Q: What surface of the target does the binder cover?

A: A helix rich in alanine, the loop that follows it, and a few neighbouring residues of UPF0235 protein JD78_03286, from Actinomycetes. The binder is a nanobody. All structures and binding outcomes here are computed predictions, not measurements.

Q: The target sequence is: MRITIRVRPGAGRTAVGGEHDGALLVRVSARAVDGKATEAALAAVAGAFGVRRSAVTLVTGATSRTKVVEVDGGTDALLGDLLGR

The starting nanobody is: QVQLVESGGGMVQPGGSLRLSCAASGFTFDFYFMSWVRRAPGKGPEWVSVISLFGNRTSYADSVEGRFTISRDNAKNTLYLQMNSLKPEDTALYYCARESDSKPYEYDYWGQGTQVTVSS

The two are predicted to dock like this:
């Protein structure tokens, strides 16, 4: 399934949940973003959906905080739960 | 480099409990499914349990289900195995293993193991 995520710095921990303008909010720690913010965000999405890292791939937004990702094994029920947080 | 260091093994009587730990370093721990694998005397490796990136999915070998609990603390880069109701059959060298991201159910790095001995 394809989803839109919004990547933001977190308060010291990676967290996935909540909504920003229809996009799933993905917080990454400030220390994890030294050229690795996209990888941290993709891994956080994989963790939240309970899938392997390789099941999440970037579709668009390599240099943008708003990204489209493909989640193999993602479901609308899981996405709805994460958005409502 | 990737390092996995197991600890918490020891000798215990049947019915006893142990908690194993595995300290991970040299890689981003949160990015990998992690497993415990054991090797009993005279036997090949036996998969024991696996845990997903955030710990929201776990699975166990039939022989340990209901007795063992896998967990992880990603803030501390540590994998755990709580072993309860231990039996002599659980005597083995227990390894922490990182699952290959490209080949599920295959492991690309292992620790040195920690010995668990269950005997009267």
């Amino acid at each position: 399934m394809r989803i839109t995520i919004r990547v933001r710095p977190g308060a010291g921990r990676t967290a996935v949940g909540g909504e920003h303008d229809g996009a799933l909010l993905v917080r990454v720690s400030a220390r994890a973003v030294d050229g690795k913010a996209t990888e941290a965000a993709l891994a956080a999405v994989a963790g939240a959906f309970g899938v392997r890292r390789s099941a999440v791939t970037l579709v668009t937004g390599a240099t943008s905080r708003t990204k489209v990702v493909e989640v193999d094994g993602g479901t609308d029920a899981l996405l709805g739960d994460l958005l409502g947080r | 480099q990737v390092q996995l260091v197991e600890s918490g093994g020891g000798m215990v009587q049947p019915g006893g409990s142990l908690r194993l730990s595995c300290a991970a370093s040299g890689f981003t721990f949160d990015f990998y499914f992690m497993s415990w694998v054991r090797r009993a005397p005279g036997k090949g490796p036996e998969w024991v349990s696996v845990i997903s990136l955030f710990g929201n999915r776990t699975s166990y070998a039939d022989s340990v289900e209901g007795r063992f609990t896998i967990s992880r603390d990603n803030a501390k880069n540590t994998l755990y195995l709580q072993m309860n109701s231990l039996k002599p059959e659980d005597t083995a060298l227990y390894y922490c293993a990182r699952e290959s991201d490209s080949k599920p159910y295959e492991y690309d790095y292992w620790g040195q193991g920690t010995q668990v001995t269950v005997s009267s």

What's F54W, in the binder's CDR2, likely to do to binding?

A: It is predicted to enhance it. The start has no reliable placement on the target, whereas W54 settles against target T14, A44, G47 and A48. These small residues probably leave room for the broader indole ring. This variant becomes the working design.

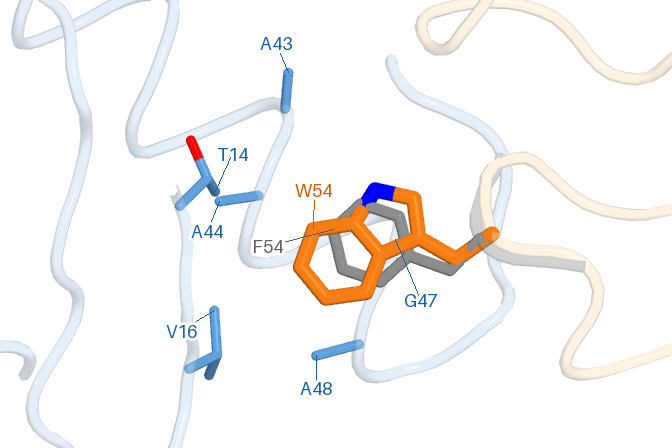
F54W, with the old side chain gray, the new one orange, and target T14, V16, A43, A44, G47 and A48 blue. These views use one predicted model apiece and draw its polar contacts as dashes; some don't hold up in repeat predictions, and the text doesn't count them.

Q: Might F31Y, in CDR1, be expected to make binding poorer?

A: No; it is expected to bind better, and the edit is kept. Both rings rest against target E39 and A43, so the contacts don't explain the benefit of the added hydroxyl.

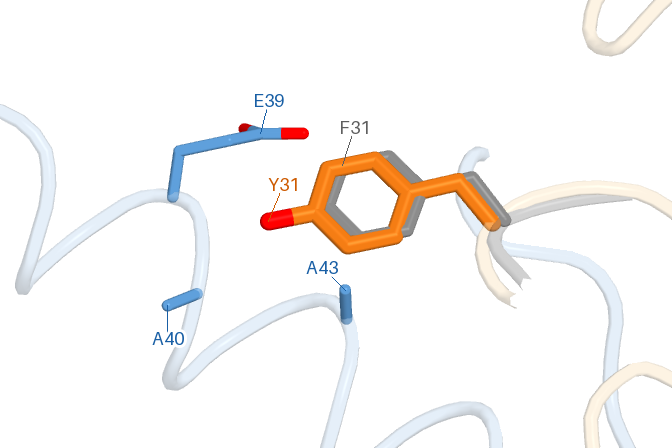
F31Y beside target E39, A40 and A43.

Q: How does the R57Y variant compare with the working design?

A: It is predicted to bind more weakly and is dropped. In CDR2, R57 hydrogen-bonds to the backbone of target F49 and lies against G50. Tyrosine only grazes G50, perhaps lacking the flexible reach for that bond. New contacts from binder E99 and Y105 to target R52 don't compensate.

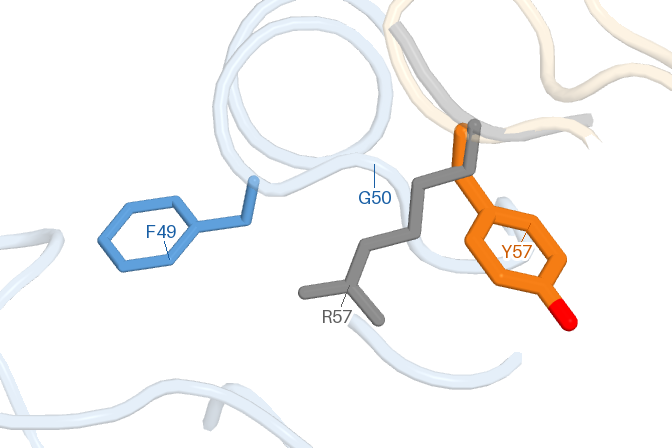
R57Y with target F49 and G50.

Q: What's Y31W+S52N likely to do?

A: The pair is predicted to diminish binding greatly, so it is set aside. Beforehand, binder Y31 meets target E39 and A43, and S52, in CDR2, skims target G50. Afterwards the nanobody cannot be placed reliably. This round can't tell which edit is responsible.

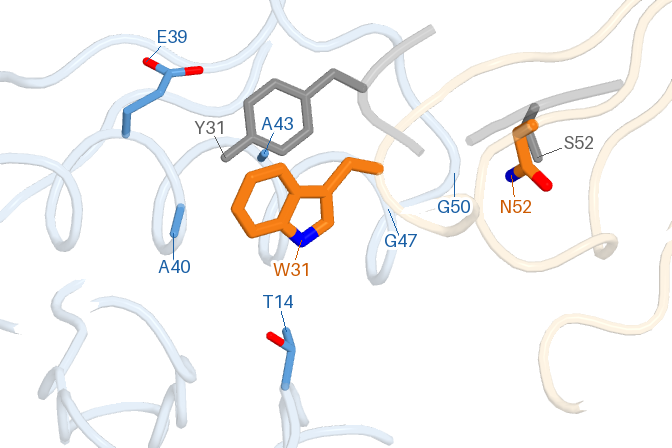
Y31W+S52N with target T14, E39, A40, A43, G47 and G50.

Q: Might the S52D variant be expected to bind more poorly?

A: Yes, much poorer binding is expected, and S52 stays. Either side chain only brushes target G50, but with aspartate, binder N56 loses its hydrogen bonds to the backbone of target G47 and A48. A negative charge near backbone carbonyls may unsettle this part of CDR2.

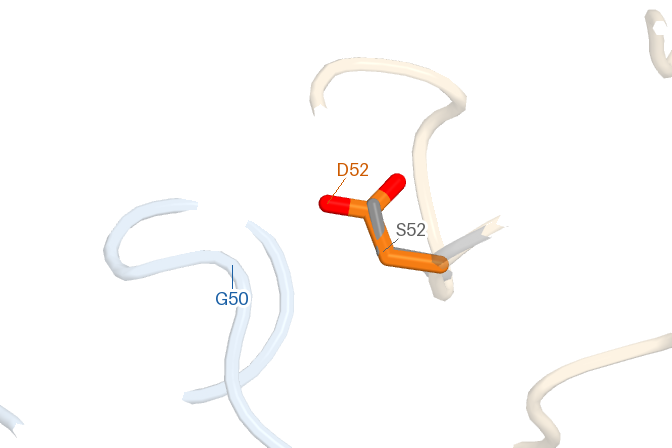
S52D next to target G50.

Q: Describe how Y31L+N56T binds compared with the working design.

A: Far more weakly, by prediction, so neither edit is kept. L31 just reaches target A43, where tyrosine covers both E39 and A43. T56 trades asparagine's hydrogen bonds to the target backbone for glancing contact with G47 and G50. Both replacements have less reach, and either loss could matter.

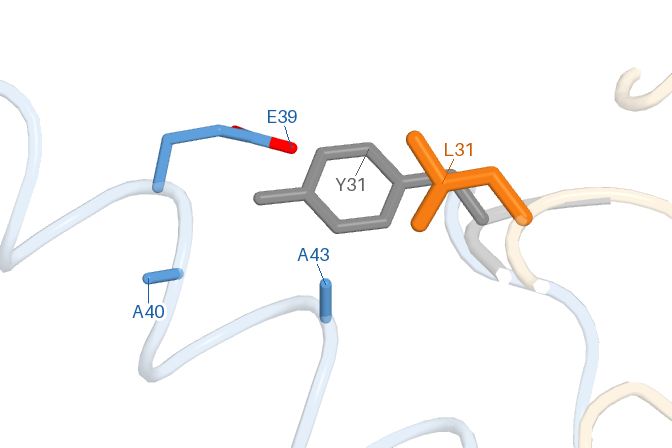
Y31L with target E39, A40 and A43.

Q: What's the likely effect of L53I+E99P?

A: The pair is predicted to weaken binding, and the working design stands. In CDR2, isoleucine keeps leucine's contact with target G47 but loses A46. In CDR3, proline gives up E99's salt bridge to target R52. Binder S100 and D101 find new hydrogen bonds, while W54 slips off target T14 and binder P104 off target R52. The two edits' effects can't be separated.

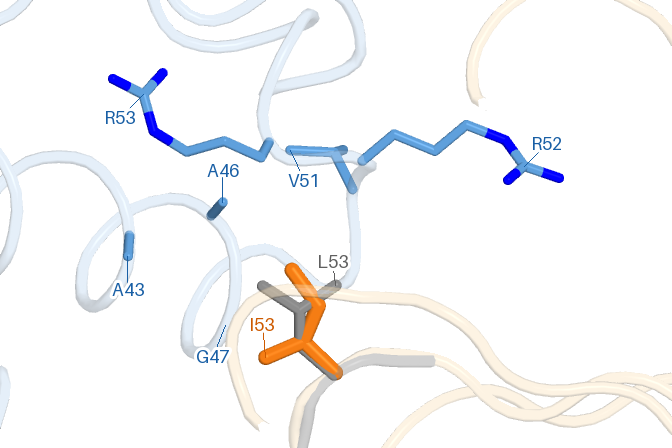
L53I among target A43, A46, G47, V51, R52 and R53.

Q: Might W54V+R57T be expected to weaken binding?

A: Yes, much poorer binding is expected, and the pair is discarded. Binder W54 spans target T14, V16, A44, G47 and A48, and binder R57 reaches target F49 and G50. With short, branched side chains at both positions, no dependable complex emerges, though neither edit can be singled out.

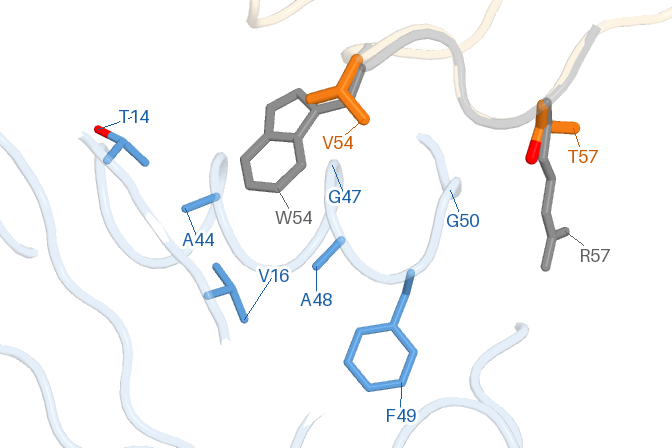
W54V+R57T with target T14, V16, A44, G47, A48, F49 and G50.

Q: How does F33W, in CDR1, compare with the working design?

A: It is modelled as binding more weakly, so F33 remains. Tryptophan keeps phenylalanine's contacts with target V51 and R52 and adds a hydrogen bond to the V51 backbone, while binder R57 gains one to the backbone of target G50. The contacts don't account for the decline.

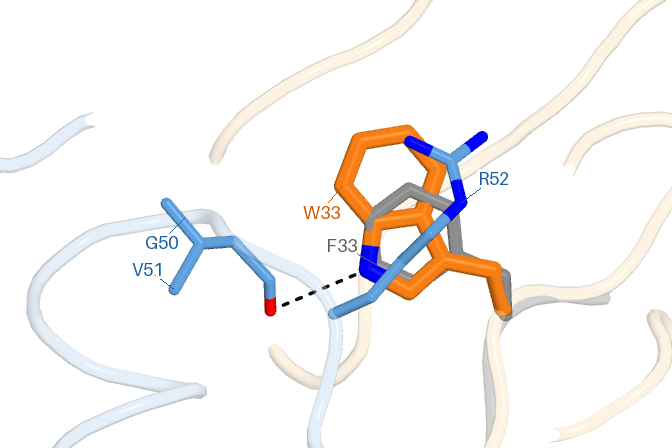
F33W beside target G50, V51 and R52.

Q: What's W54N likely to do to binding?

A: It is predicted to diminish it sharply, so W54 is retained. The variant has no settled position on the target. A small polar amide probably can't replace the broad ring lying across target T14, V16 and the helix.

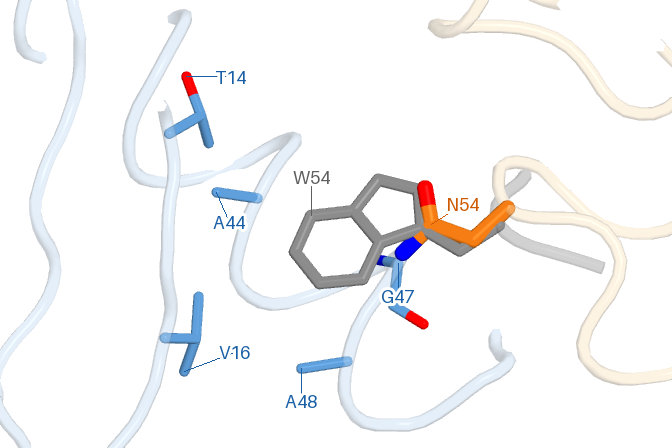
W54N with target T14, V16, A44, G47 and A48.

Q: Might D30E+Y31W, both in CDR1, be expected to bind more poorly?

A: No; it is expected to bind better, and both edits join the working design. W31 keeps tyrosine's contacts with target E39 and A43, extends to A40 and R53, and makes a backbone hydrogen bond with R53. Binder D101 also gains a salt bridge to R53. Neither D30 nor E30 has lasting contact with the target, so the larger ring is a plausible cause, but it isn't isolated. The result also casts suspicion on S52N in the earlier pairing with Y31W.

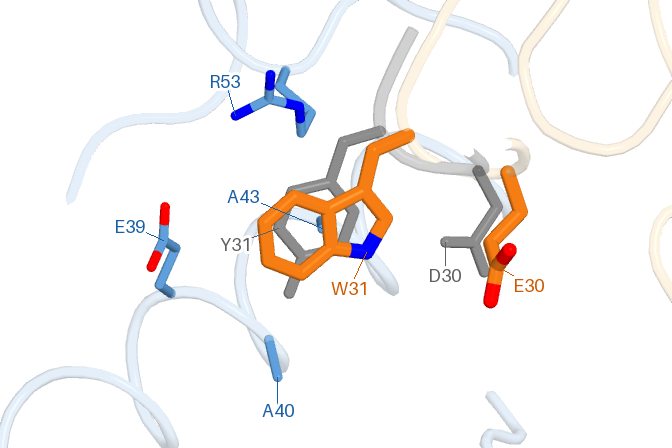
D30E+Y31W with target E39, A40, A43 and R53.

Q: Describe how W54S binds compared with this working design.

A: Far more weakly, the prediction says, and it is dropped. Tryptophan's spread over target T14, V16, A44, G47 and A48 gives way to no trustworthy placement at all. Like asparagine, serine seems too small and polar for this patch.

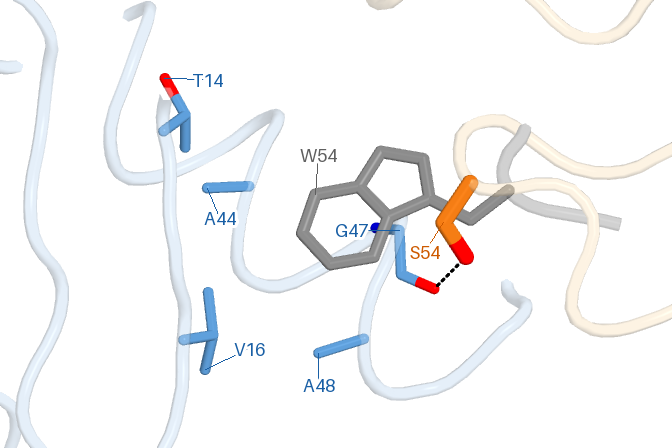
W54S beside target T14, V16, A44, G47 and A48.

Q: What's F33Q likely to do?

A: It is predicted to reduce binding greatly, so F33 stays. The phenylalanine ring lies against target V51 and R52, and with glutamine the binder's position becomes uncertain. Since tryptophan also fares worse, the site appears to suit a nonpolar ring of moderate size.

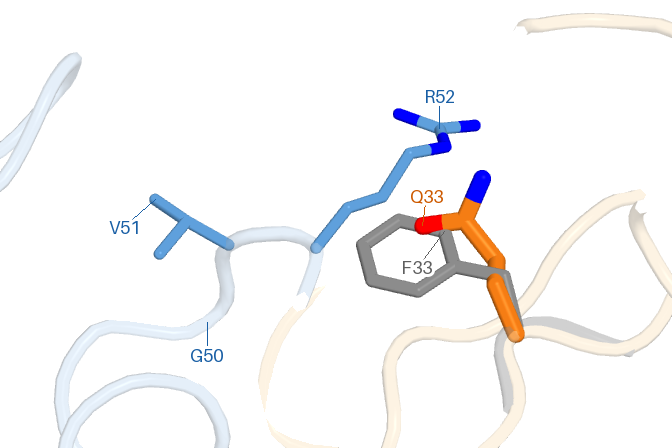
F33Q, laid onto the earlier design's pose, with target G50, V51 and R52.

Q: Might the R57K variant be expected to bind more poorly?

A: No; similar binding is expected, and the working design keeps R57. At this stage arginine simply rests against target G50. Lysine does too, and hydrogen-bonds to the backbone of target F49. Both are long, flexible and positive, which may be what tyrosine lacks here.

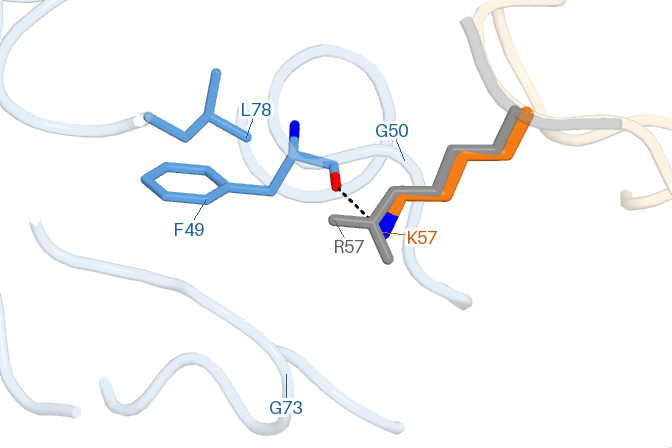
R57K with target F49, G50, G73 and L78.

Q: How does S52T compare with the working design?

A: It is predicted to bind about as well and isn't adopted. Threonine sits more fully against target G50 than serine does, while binder R57 loses its contact there, so the changes may cancel. Either small, neutral hydroxyl side chain seems to fit.

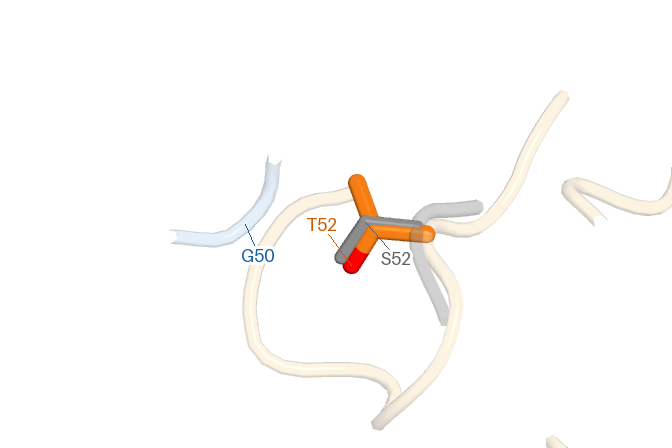
S52T next to target G50.

Q: What's Y32W, in CDR1, likely to do to binding?

A: Very little change is predicted, and Y32 stays. Tyrosine hydrogen-bonds to target R53, whereas tryptophan makes only passing contact with it. That suggests this particular bond is dispensable.

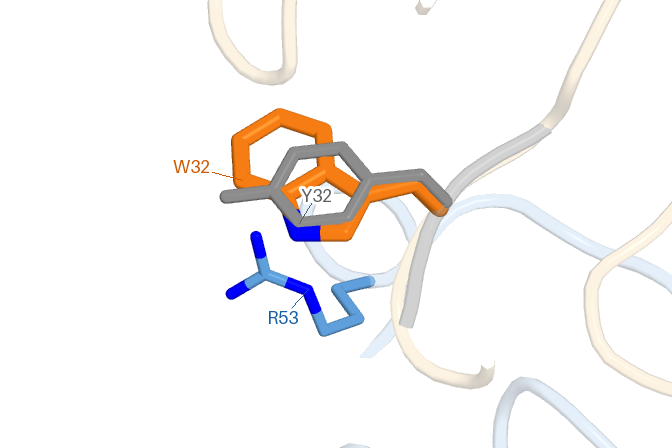
Y32W beside target R53.

Q: Might W31H be expected to bind more poorly?

A: Yes, poorer binding is expected, so W31 is kept. Histidine holds on to target A43 but loses E39, A40 and R53, and binder D101's salt bridge to R53 disappears too. The smaller ring probably can't span the gap from the helix face to R53. With E30 unchanged, this round shows that position 31 itself matters in this design.

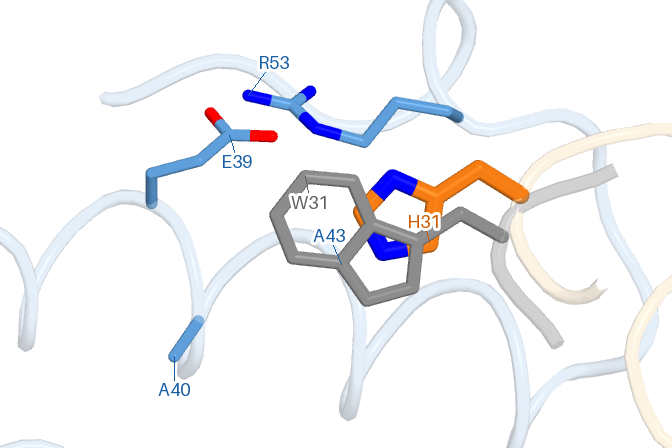
W31H with target E39, A40, A43 and R53.

Q: Which design comes out best overall?

A: The one carrying D30E+F31W+F54W relative to the start. It is predicted to bind far better than the starting nanobody, with moderate confidence in its modelled interface.

Its sequence is: QVQLVESGGGMVQPGGSLRLSCAASGFTFEWYFMSWVRRAPGKGPEWVSVISLWGNRTSYADSVEGRFTISRDNAKNTLYLQMNSLKPEDTALYYCARESDSKPYEYDYWGQGTQVTVSS

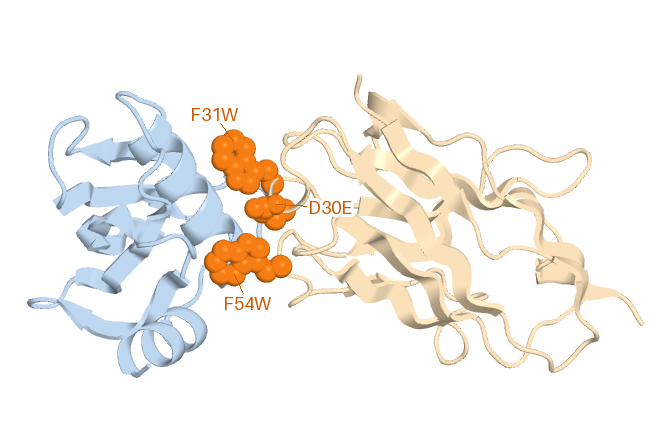
The whole final complex, target pale blue and binder pale orange, with the side chains that differ from the start as orange spheres.

Q: What does this target want from a binder?

A: The predictions favor broad aromatic rings over the small residues of its helix. Tryptophan does best at binder position 54, covering target T14, V16, A44, G47 and A48. At position 31, tryptophan, alongside E30, links target E39, A40 and A43 to R53. Larger isn't better everywhere, since position 33 prefers phenylalanine against target V51 and R52.

Around these rings, binder L53 lies on the helix, N56 bonds to its backbone, and the acidic E99 and D101 pair with target R52 and R53, though no single edit isolates their worth. Position 52 accepts serine or threonine, position 57 arginine or lysine, and position 32 tyrosine or tryptophan.

The predictions argue most strongly against small polar residues at binder position 54, glutamine at 33 and aspartate at 52. They also disfavor histidine at 31, tryptophan at 33 and tyrosine at 57.